Redesigning a nanobody against the UPF0102 protein DC042_14270

The target is the UPF0102 protein DC042_14270 from Bacteroidota: MDERHELGQAGEQAAVDHLVSKGYVIIERNWRFGHKEIDIVARDRNDLVVVEVKSRNAPVLELPEQAVNRTKQRFLISAANAFVRYRRIPLEVRFDIIYVVYEKGQPRISHIRNAFYPIL

The starting binder is a nanobody (VHH): EVQLVESGGGVVQPGGSLRLSCAASGFNLSSAVMYWYRQAAGIERELIASIDFRGSTQYVDSVKGRFTISRDNSENTMYLQMNSLRAEDTGLYYCAALVDVDDDESEIYWGQGTLVTVSS

Folding the sequences together gives this model.
Amino acid sequence: MDERHELGQAGEQAAVDHLVSKGYVIIERNWRFGHKEIDIVARDRNDLVVVEVKSRNAPVLELPEQAVNRTKQRFLISAANAFVRYRRIPLEVRFDIIYVVYEKGQPRISHIRNAFYPIL
Amino acid sequence: EVQLVESGGGVVQPGGSLRLSCAASGFNLSSAVMYWYRQAAGIERELIASIDFRGSTQYVDSVKGRFTISRDNSENTMYLQMNSLRAEDTGLYYCAALVDVDDDESEIYWGQGTLVTVSS
Repeated sequence: MDERHELGQAGEQAAVDHLVSKGYVIIERNWRFGHKEIDIVARDRNDLVVVEVKSRNAPVLELPEQAVNRTKQRFLISAANAFVRYRRIPLEVRFDIIYVVYEKGQPRISHIRNAFYPIL
Repeated sequence: EVQLVESGGGVVQPGGSLRLSCAASGFNLSSAVMYWYRQAAGIERELIASIDFRGSTQYVDSVKGRFTISRDNSENTMYLQMNSLRAEDTGLYYCAALVDVDDDESEIYWGQGTLVTVSS
């Protein structure tokens, strides 16, 4: 059993719980677009929020480019555009990162809103 | 509301100097991680410098030794001193700020950009 895979699944659930506690409405989880997927699609008032979840065993301080590389950013932007077009959703799109940091087995959330600007 | 406003861009000859400013409002600059980005025509935006809340700085290799990031907490303003400018430094320069908005939430705010042109 791959501990990193199980850490990722537990981290995603912790991120969902955080979003719900903050009043977000979860729309989709693991939404497939091509051979990849968006971890979480949620609504925060008038925004459609695309969330990338990062699970860690230690606190991280990293530059925005280190958290989500440009290839992943291009994928997320393309997938979000397809999602809103296909579902005919009239919401503004926002891209967030949620770090789930485990310390003594307990998850701690670090939620970065508006983590990258979709300039293409 | 949070705002970041860049200024100080312009046309300068190779080998010249220019100082960019990023005026912040709606938060204390001293408690944020601040960034400078640049985007040349046809190229993806790149991070070039950062300064954290402790005053620790980081630079990419292409600007190290030529550019200096600094801040003036009394003016709530971040600066980028650019010396020994080269043609490849031409581009749109953005500031950005990572600001804590809650115990488990942070947000990145982006400026609009100021143009720097290095030409003979």

The site centres on a target strand, I109 to R113, and the loop after it, with H18, K22, L63 to E65 and R70 nearby. The binder's CDR3 loop runs along that strand, making backbone hydrogen bonds through D104, S106 and I108. In the binder's framework, Y37 meets target E65, E44 meets target R70, and W110 rests on target F116 and Y117. Numbering is sequential along each chain and follows no antibody scheme. Nothing here is measured: all structures and binding effects are computational predictions.

Each trial is compared with the baseline, the best design so far. Replacements are always in the binder.

Trial 1 combines L98H and E105N in CDR3. L98 only grazes target I112, while E105 lies against target K22 and H111 and hydrogen bonds to the histidine. The pair is predicted to be severely damaging. No reliable binding pose emerges, so there are no new contacts to inspect, and the loss cannot be assigned to either replacement.

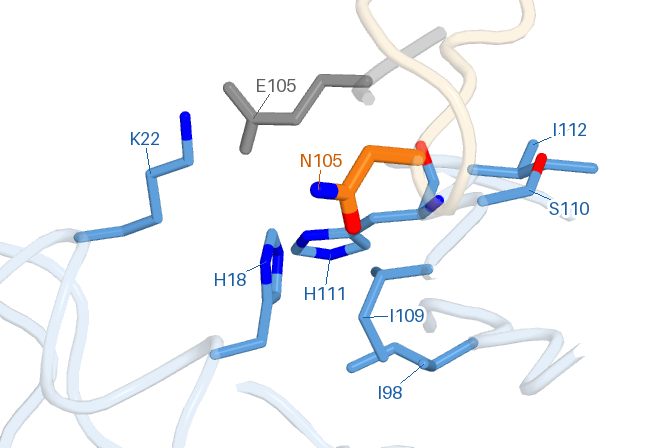
E105N is overlaid on the earlier pose, with the old side chain gray, the new one orange and target residues, including K22 and H111, blue. These views use one predicted model apiece and draw its polar contacts as dashes; the text follows the consensus of the predictions, so the two can differ.

Trial 2 pairs E105N with E107T. E105 touches target K22 and H111, and E107 forms a salt bridge with target R113. Predicted affinity is much lower, and the binder's placement is uncertain. Removing two negative charges beside a lysine and an arginine may contribute, though the replacements also change side-chain shape.

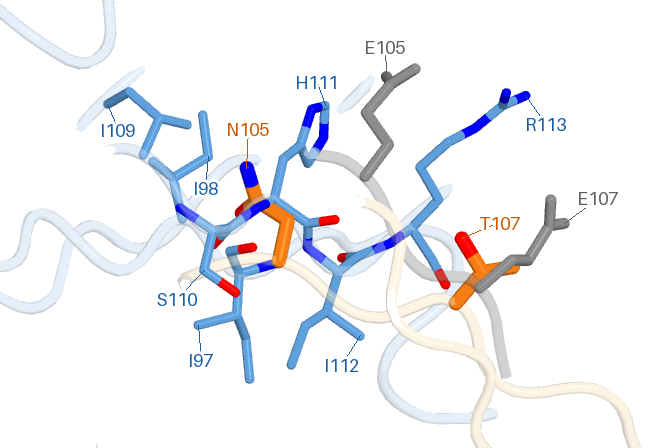
E105N and E107T are overlaid on the earlier pose beside target I109 to R113.

Trial 3 makes L98I, E105T and E107W, at positions that touch target I112, K22 and H111, and R113, respectively. Together they are predicted to be very harmful, and no dependable pose results. A bulky, neutral tryptophan cannot reproduce the salt bridge to R113, but this trial cannot single out one cause.

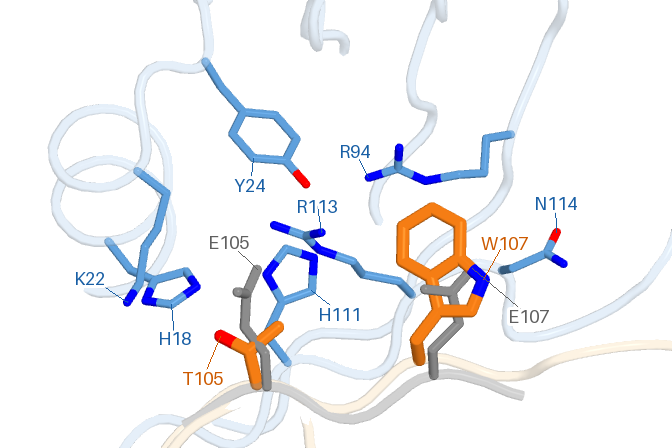
E105T and E107W are shown with target K22, H111, R113 and N114.

Trial 4 introduces S106Y and I108L. The backbone of S106 bonds to target H111 and R113. I108 continues that pairing and sets its side chain against target P64, I112 and A115. Predicted affinity is lower, with the complex poorly defined. The tyrosine may be too large, or leucine's different branching may fit the nonpolar patch less well.

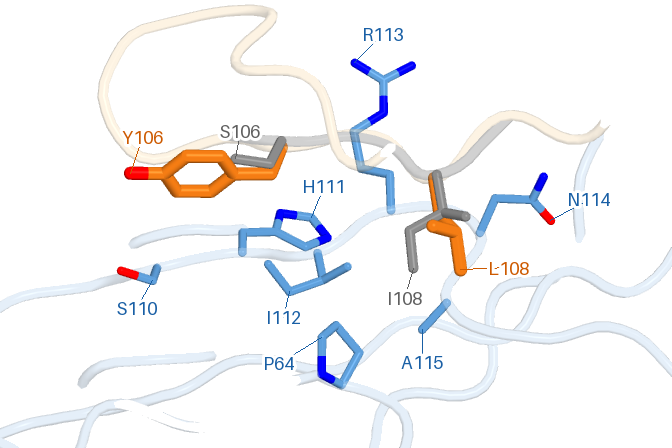
S106Y and I108L appear near target P64, I112 and A115.

Trial 5 makes E105D alone, shortening the side chain that meets target K22 and H111 by one carbon. This is predicted to be strongly damaging, and no trustworthy pose remains. Since the charge is preserved, an acid at 105 is evidently not enough. Aspartate tends to disfavor extended strands, which might unsettle the backbone pairing.

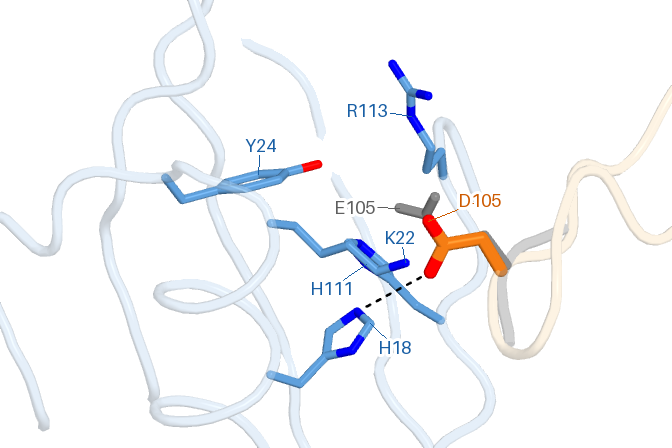
E105D is shown with target H18, K22, H111 and R113.

Trial 6 tests E107R, reversing the charge that pairs with target R113. Predicted affinity falls sharply, and the model settles on no clear arrangement. Repulsion between the two arginines is a plausible reason. The starting design is still the baseline.

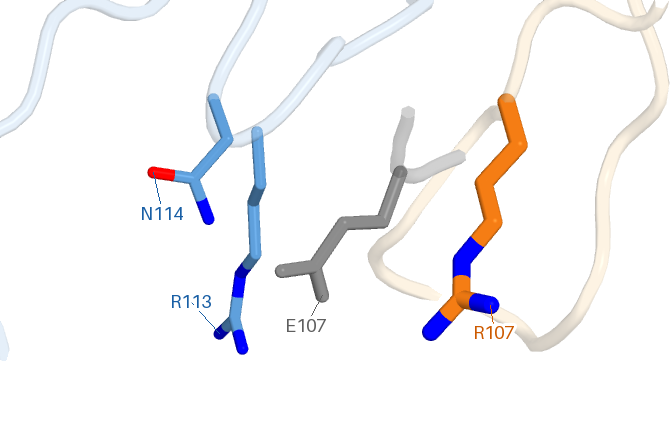
E107R appears beside target R113 and N114.

Trial 7 makes E105T by itself, again replacing the glutamate that touches target K22 and H111. The replacement is predicted to be advantageous and is carried forward. T105 gives up the K22 contact and the hydrogen bond, and lies against target H111 and R113. Threonine branches at its first side-chain carbon, a shape that favors strands and probably suits this extended stretch. The loss in trial 3 therefore seems to come from the other replacements or from the combination.

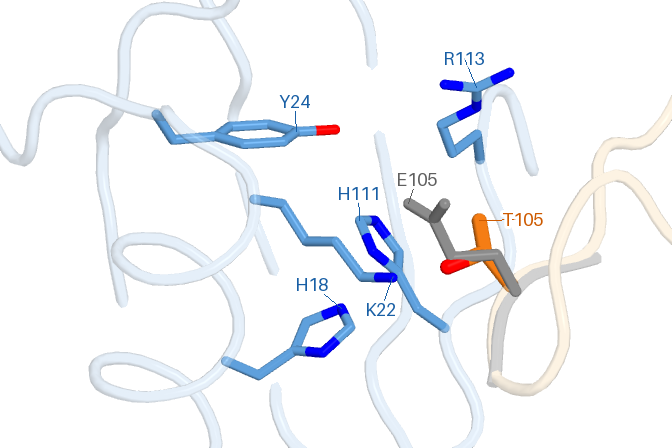
E105T is shown among target H18, K22, H111 and R113.

Trial 8 adds S106I to the new baseline, where the serine engages target H111 and R113 through its backbone only. Predicted affinity is far lower, and the binder cannot be placed with confidence. The contacts offer no explanation, since isoleucine can make the same backbone bonds.

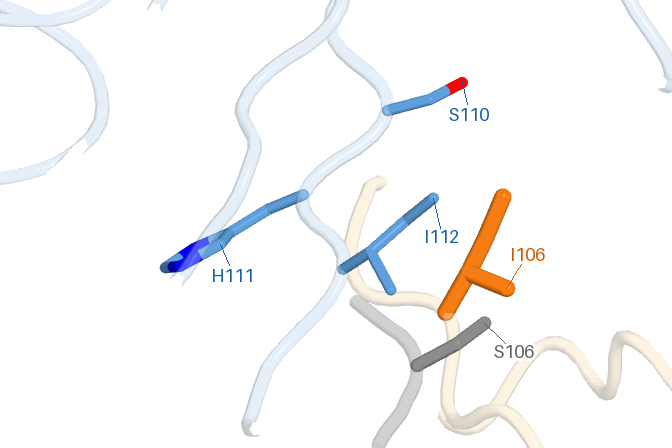
S106I appears next to target S110, H111 and I112.

Trial 9 turns to CDR1 with A32Y. The alanine has no consistent contact with the target. The replacement is predicted to be highly harmful and leaves the pose unresolved. A large ring in place of a methyl group might disturb how the binder's own loops sit together.

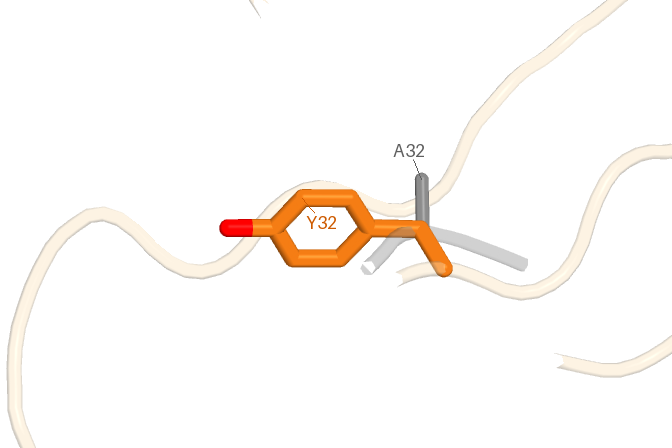
A32Y is shown with no target residue close enough to draw.

Trial 10 combines Y35R, S106I and E107H. Y35 in CDR1 leans on target L63, S106 pairs with the target strand, and E107 bridges to target R113. Predicted affinity is higher, and all three replacements join the baseline. R35 just brushes L63. I106 keeps the backbone bonds and adds contact with target I112, while H107 hydrogen bonds to R113 and rests against it and target N114. Elsewhere, binder E44 gains contact with target N69 and a bond to the backbone of target R70, while binder I108 loses target P64 and A115.

The closer fit along the strand may offset the lost salt bridge, but no single replacement earns the credit. S106I alone is predicted to be very harmful, so its effect appears to depend on its companions.

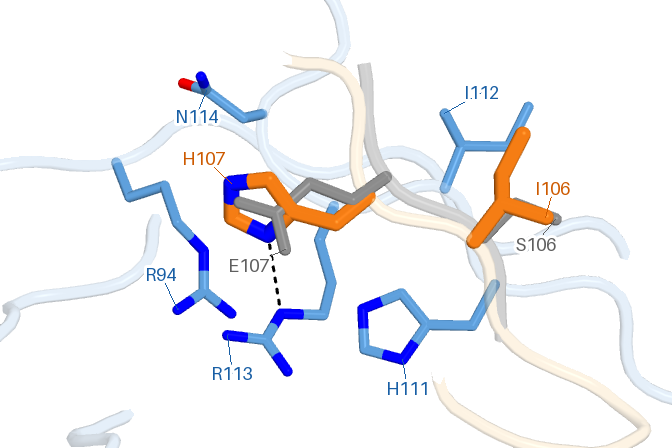
S106I and E107H are shown along target H111 to N114.

Trial 11 makes N28T in CDR1 and V101L in CDR3. N28 has no lasting target contact, and V101 only skims target R113. The pair is predicted to be severely damaging, even though L101 now sits more fully against R113 and T28 stays out of the interface. These contacts do not account for the loss, and they show that more contact need not mean higher predicted affinity.

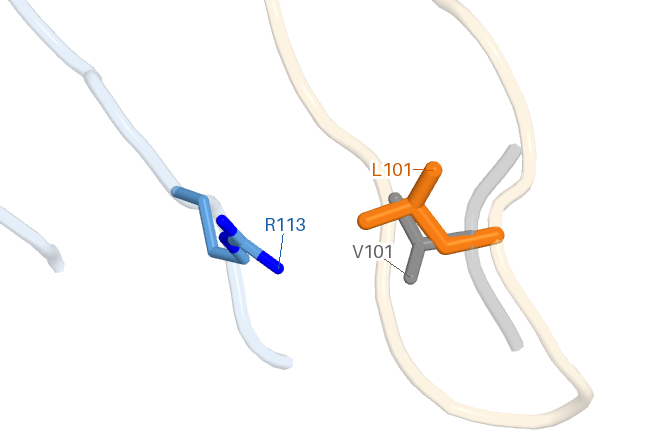
V101L appears beside target R113.

Trial 12 makes L29F in CDR1 and D100R in CDR3. Neither original residue touches the target consistently. The pair is predicted to be helpful, and both replacements are kept. The new residues make no steady contact either, and two contacts disappear: binder E44 with target N69, and binder I106 with target I112. The benefit is presumably indirect, perhaps through loop shape or overall charge.

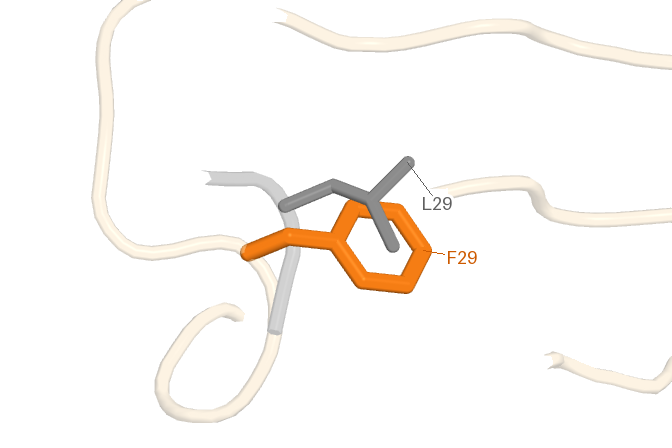
L29F is shown with no target residue near enough to include.

Trial 13 joins N28T to I106S and H107E, which restore two starting residues. N28 is outside the interface, I106 bonds to the target backbone, and H107 contacts target R113 and N114. Predicted affinity is lower. Yet S106 keeps the backbone bonds, E107 regains its salt bridge, and binder L98 and D104 gain contact with target I112 and H18, respectively. Losing the histidine's contact with N114 may matter. N28T, shared with trial 11, is another suspect, though neither trial isolates it.

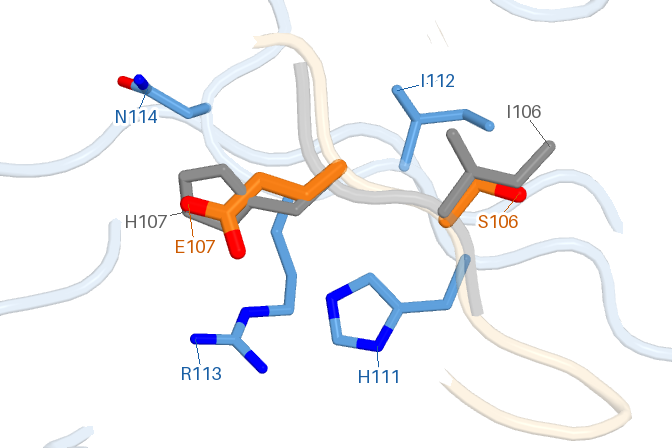
I106S and H107E appear with target H111 to N114.

Trial 14 tests R35I and T105W. In the current baseline, R35 forms a salt bridge with target E65, and T105 lies against target H111 and R113. The combination is predicted to be very harmful and yields no credible pose. Isoleucine cannot pair with the glutamate's charge, and tryptophan may crowd the strand. Either could be responsible.

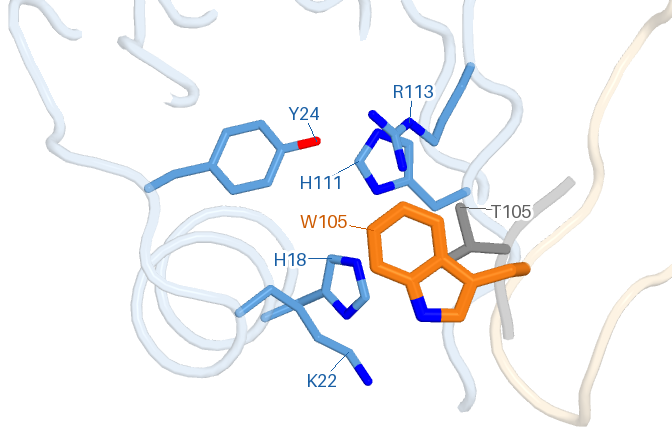
T105W is shown among target H18, K22, H111 and R113.

Trial 15 makes T105I and I106W. Both original residues engage target H111 and R113, T105 by packing and I106 by backbone bonds. Predicted affinity is much lower. I105 extends its contacts to target H18 and K22, W106 keeps the backbone bonds and reaches target I112, and binder D104 gains a hydrogen bond to H18. The added contacts leave the loss unexplained, although extra nonpolar bulk could strain the pairing or shield polar groups from water.

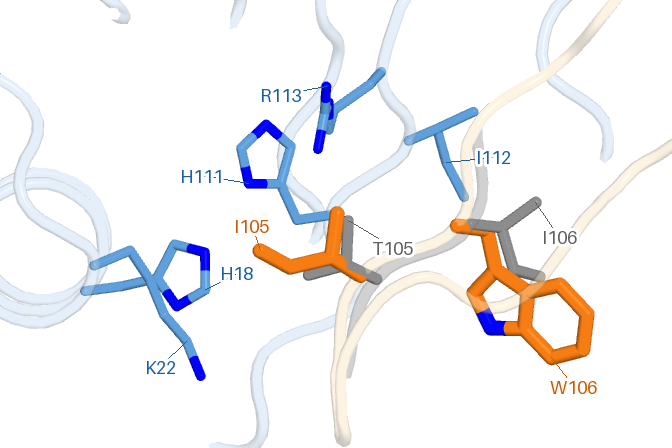
T105I and I106W appear with target H18, K22 and H111 to R113.

Trial 16 pairs V101K with D104G. V101 lightly touches target R113. D104 makes a salt bridge with target K22, rests on target I109 and bonds to the backbone of target H111. The replacements are predicted to be strongly damaging, with no reliable pose. Glycine removes the acid and probably loosens the backbone, while lysine may be repelled by R113.

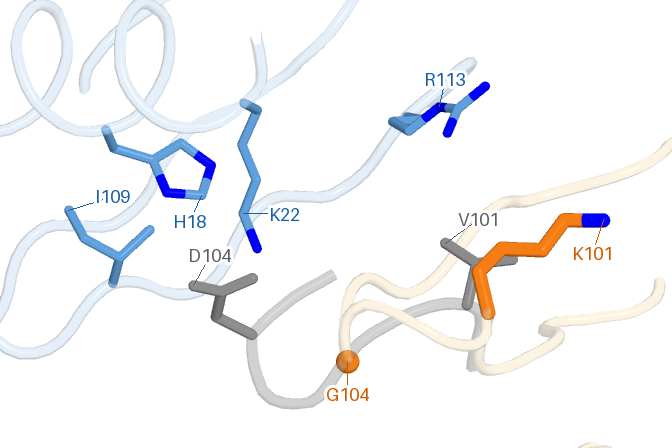
V101K and D104G are overlaid on the earlier pose near target H18, K22, I109 and R113.

Trial 17 combines V101L, D104E and I108V. V101 grazes target R113, D104 engages target K22, I109 and H111, and I108 lies against target I112. The set is predicted to be tolerated, with predicted affinity about unchanged, so the baseline stays. L101 presses on R113, and E104 keeps the aspartate's interactions while reaching target H18. V108 retains its backbone bonds but loses I112. Preserving the acid and the strand pairing probably matters, although gains and losses could also be cancelling.

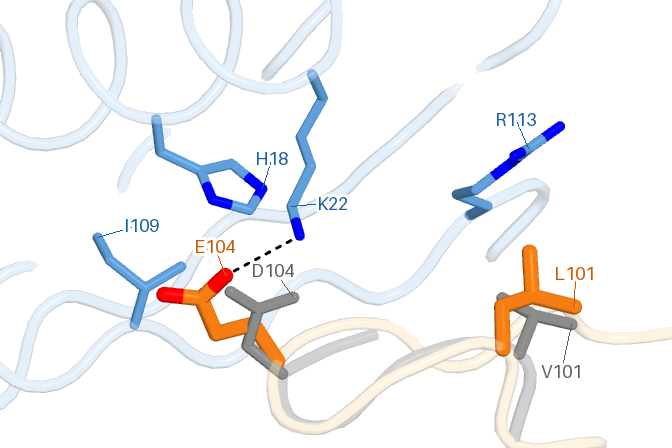
V101L and D104E are shown with target H18, K22, I109 and R113.

The best design overall comes from trial 12 and carries L29F, Y35R, D100R, E105T, S106I and E107H. Its predicted affinity is much higher than that of the starting design, and its interface is modelled with confidence.

Its sequence is: EVQLVESGGGVVQPGGSLRLSCAASGFNFSSAVMRWYRQAAGIERELIASIDFRGSTQYVDSVKGRFTISRDNSENTMYLQMNSLRAEDTGLYYCAALVRVDDDTIHIYWGQGTLVTVSS

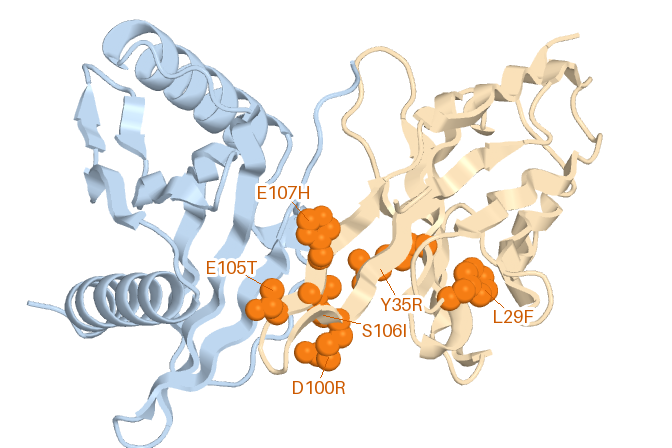
The whole final complex has the target in pale blue, the binder in pale orange and the side chains that differ from the start as orange spheres.

Against this target, the predictions favor a CDR3 that pairs with target H111 to N114 through the backbone of binder positions 104, 106 and 108. The best design presents acids at 102 and 104 to target K22, with glutamate tolerated at 104 in one combination. Compact, strand-forming threonine at 105 is the only gain shown in isolation. Isoleucine at 106 and histidine at 107 are favored together with arginine at 35, which pairs with target E65 in the final complex, and isoleucine at 108 covers target I112. F29 and R100 help as a pair without steady target contact.

The unchanged framework completes the interface: binder Y37 and L47 meet target E65, binder E44 meets target R70, binder Q39 and Y94 meet target I119, and binder W110 meets target N114 and Y117.

The predictions argue against aspartate at 105, arginine at 107, tyrosine at 32 and isoleucine at 106 without its companions. Less certainly, because the evidence comes from combinations, they also disfavor large aromatics at 105 to 107, asparagine or isoleucine at 105, glycine at 104 and threonine at 28.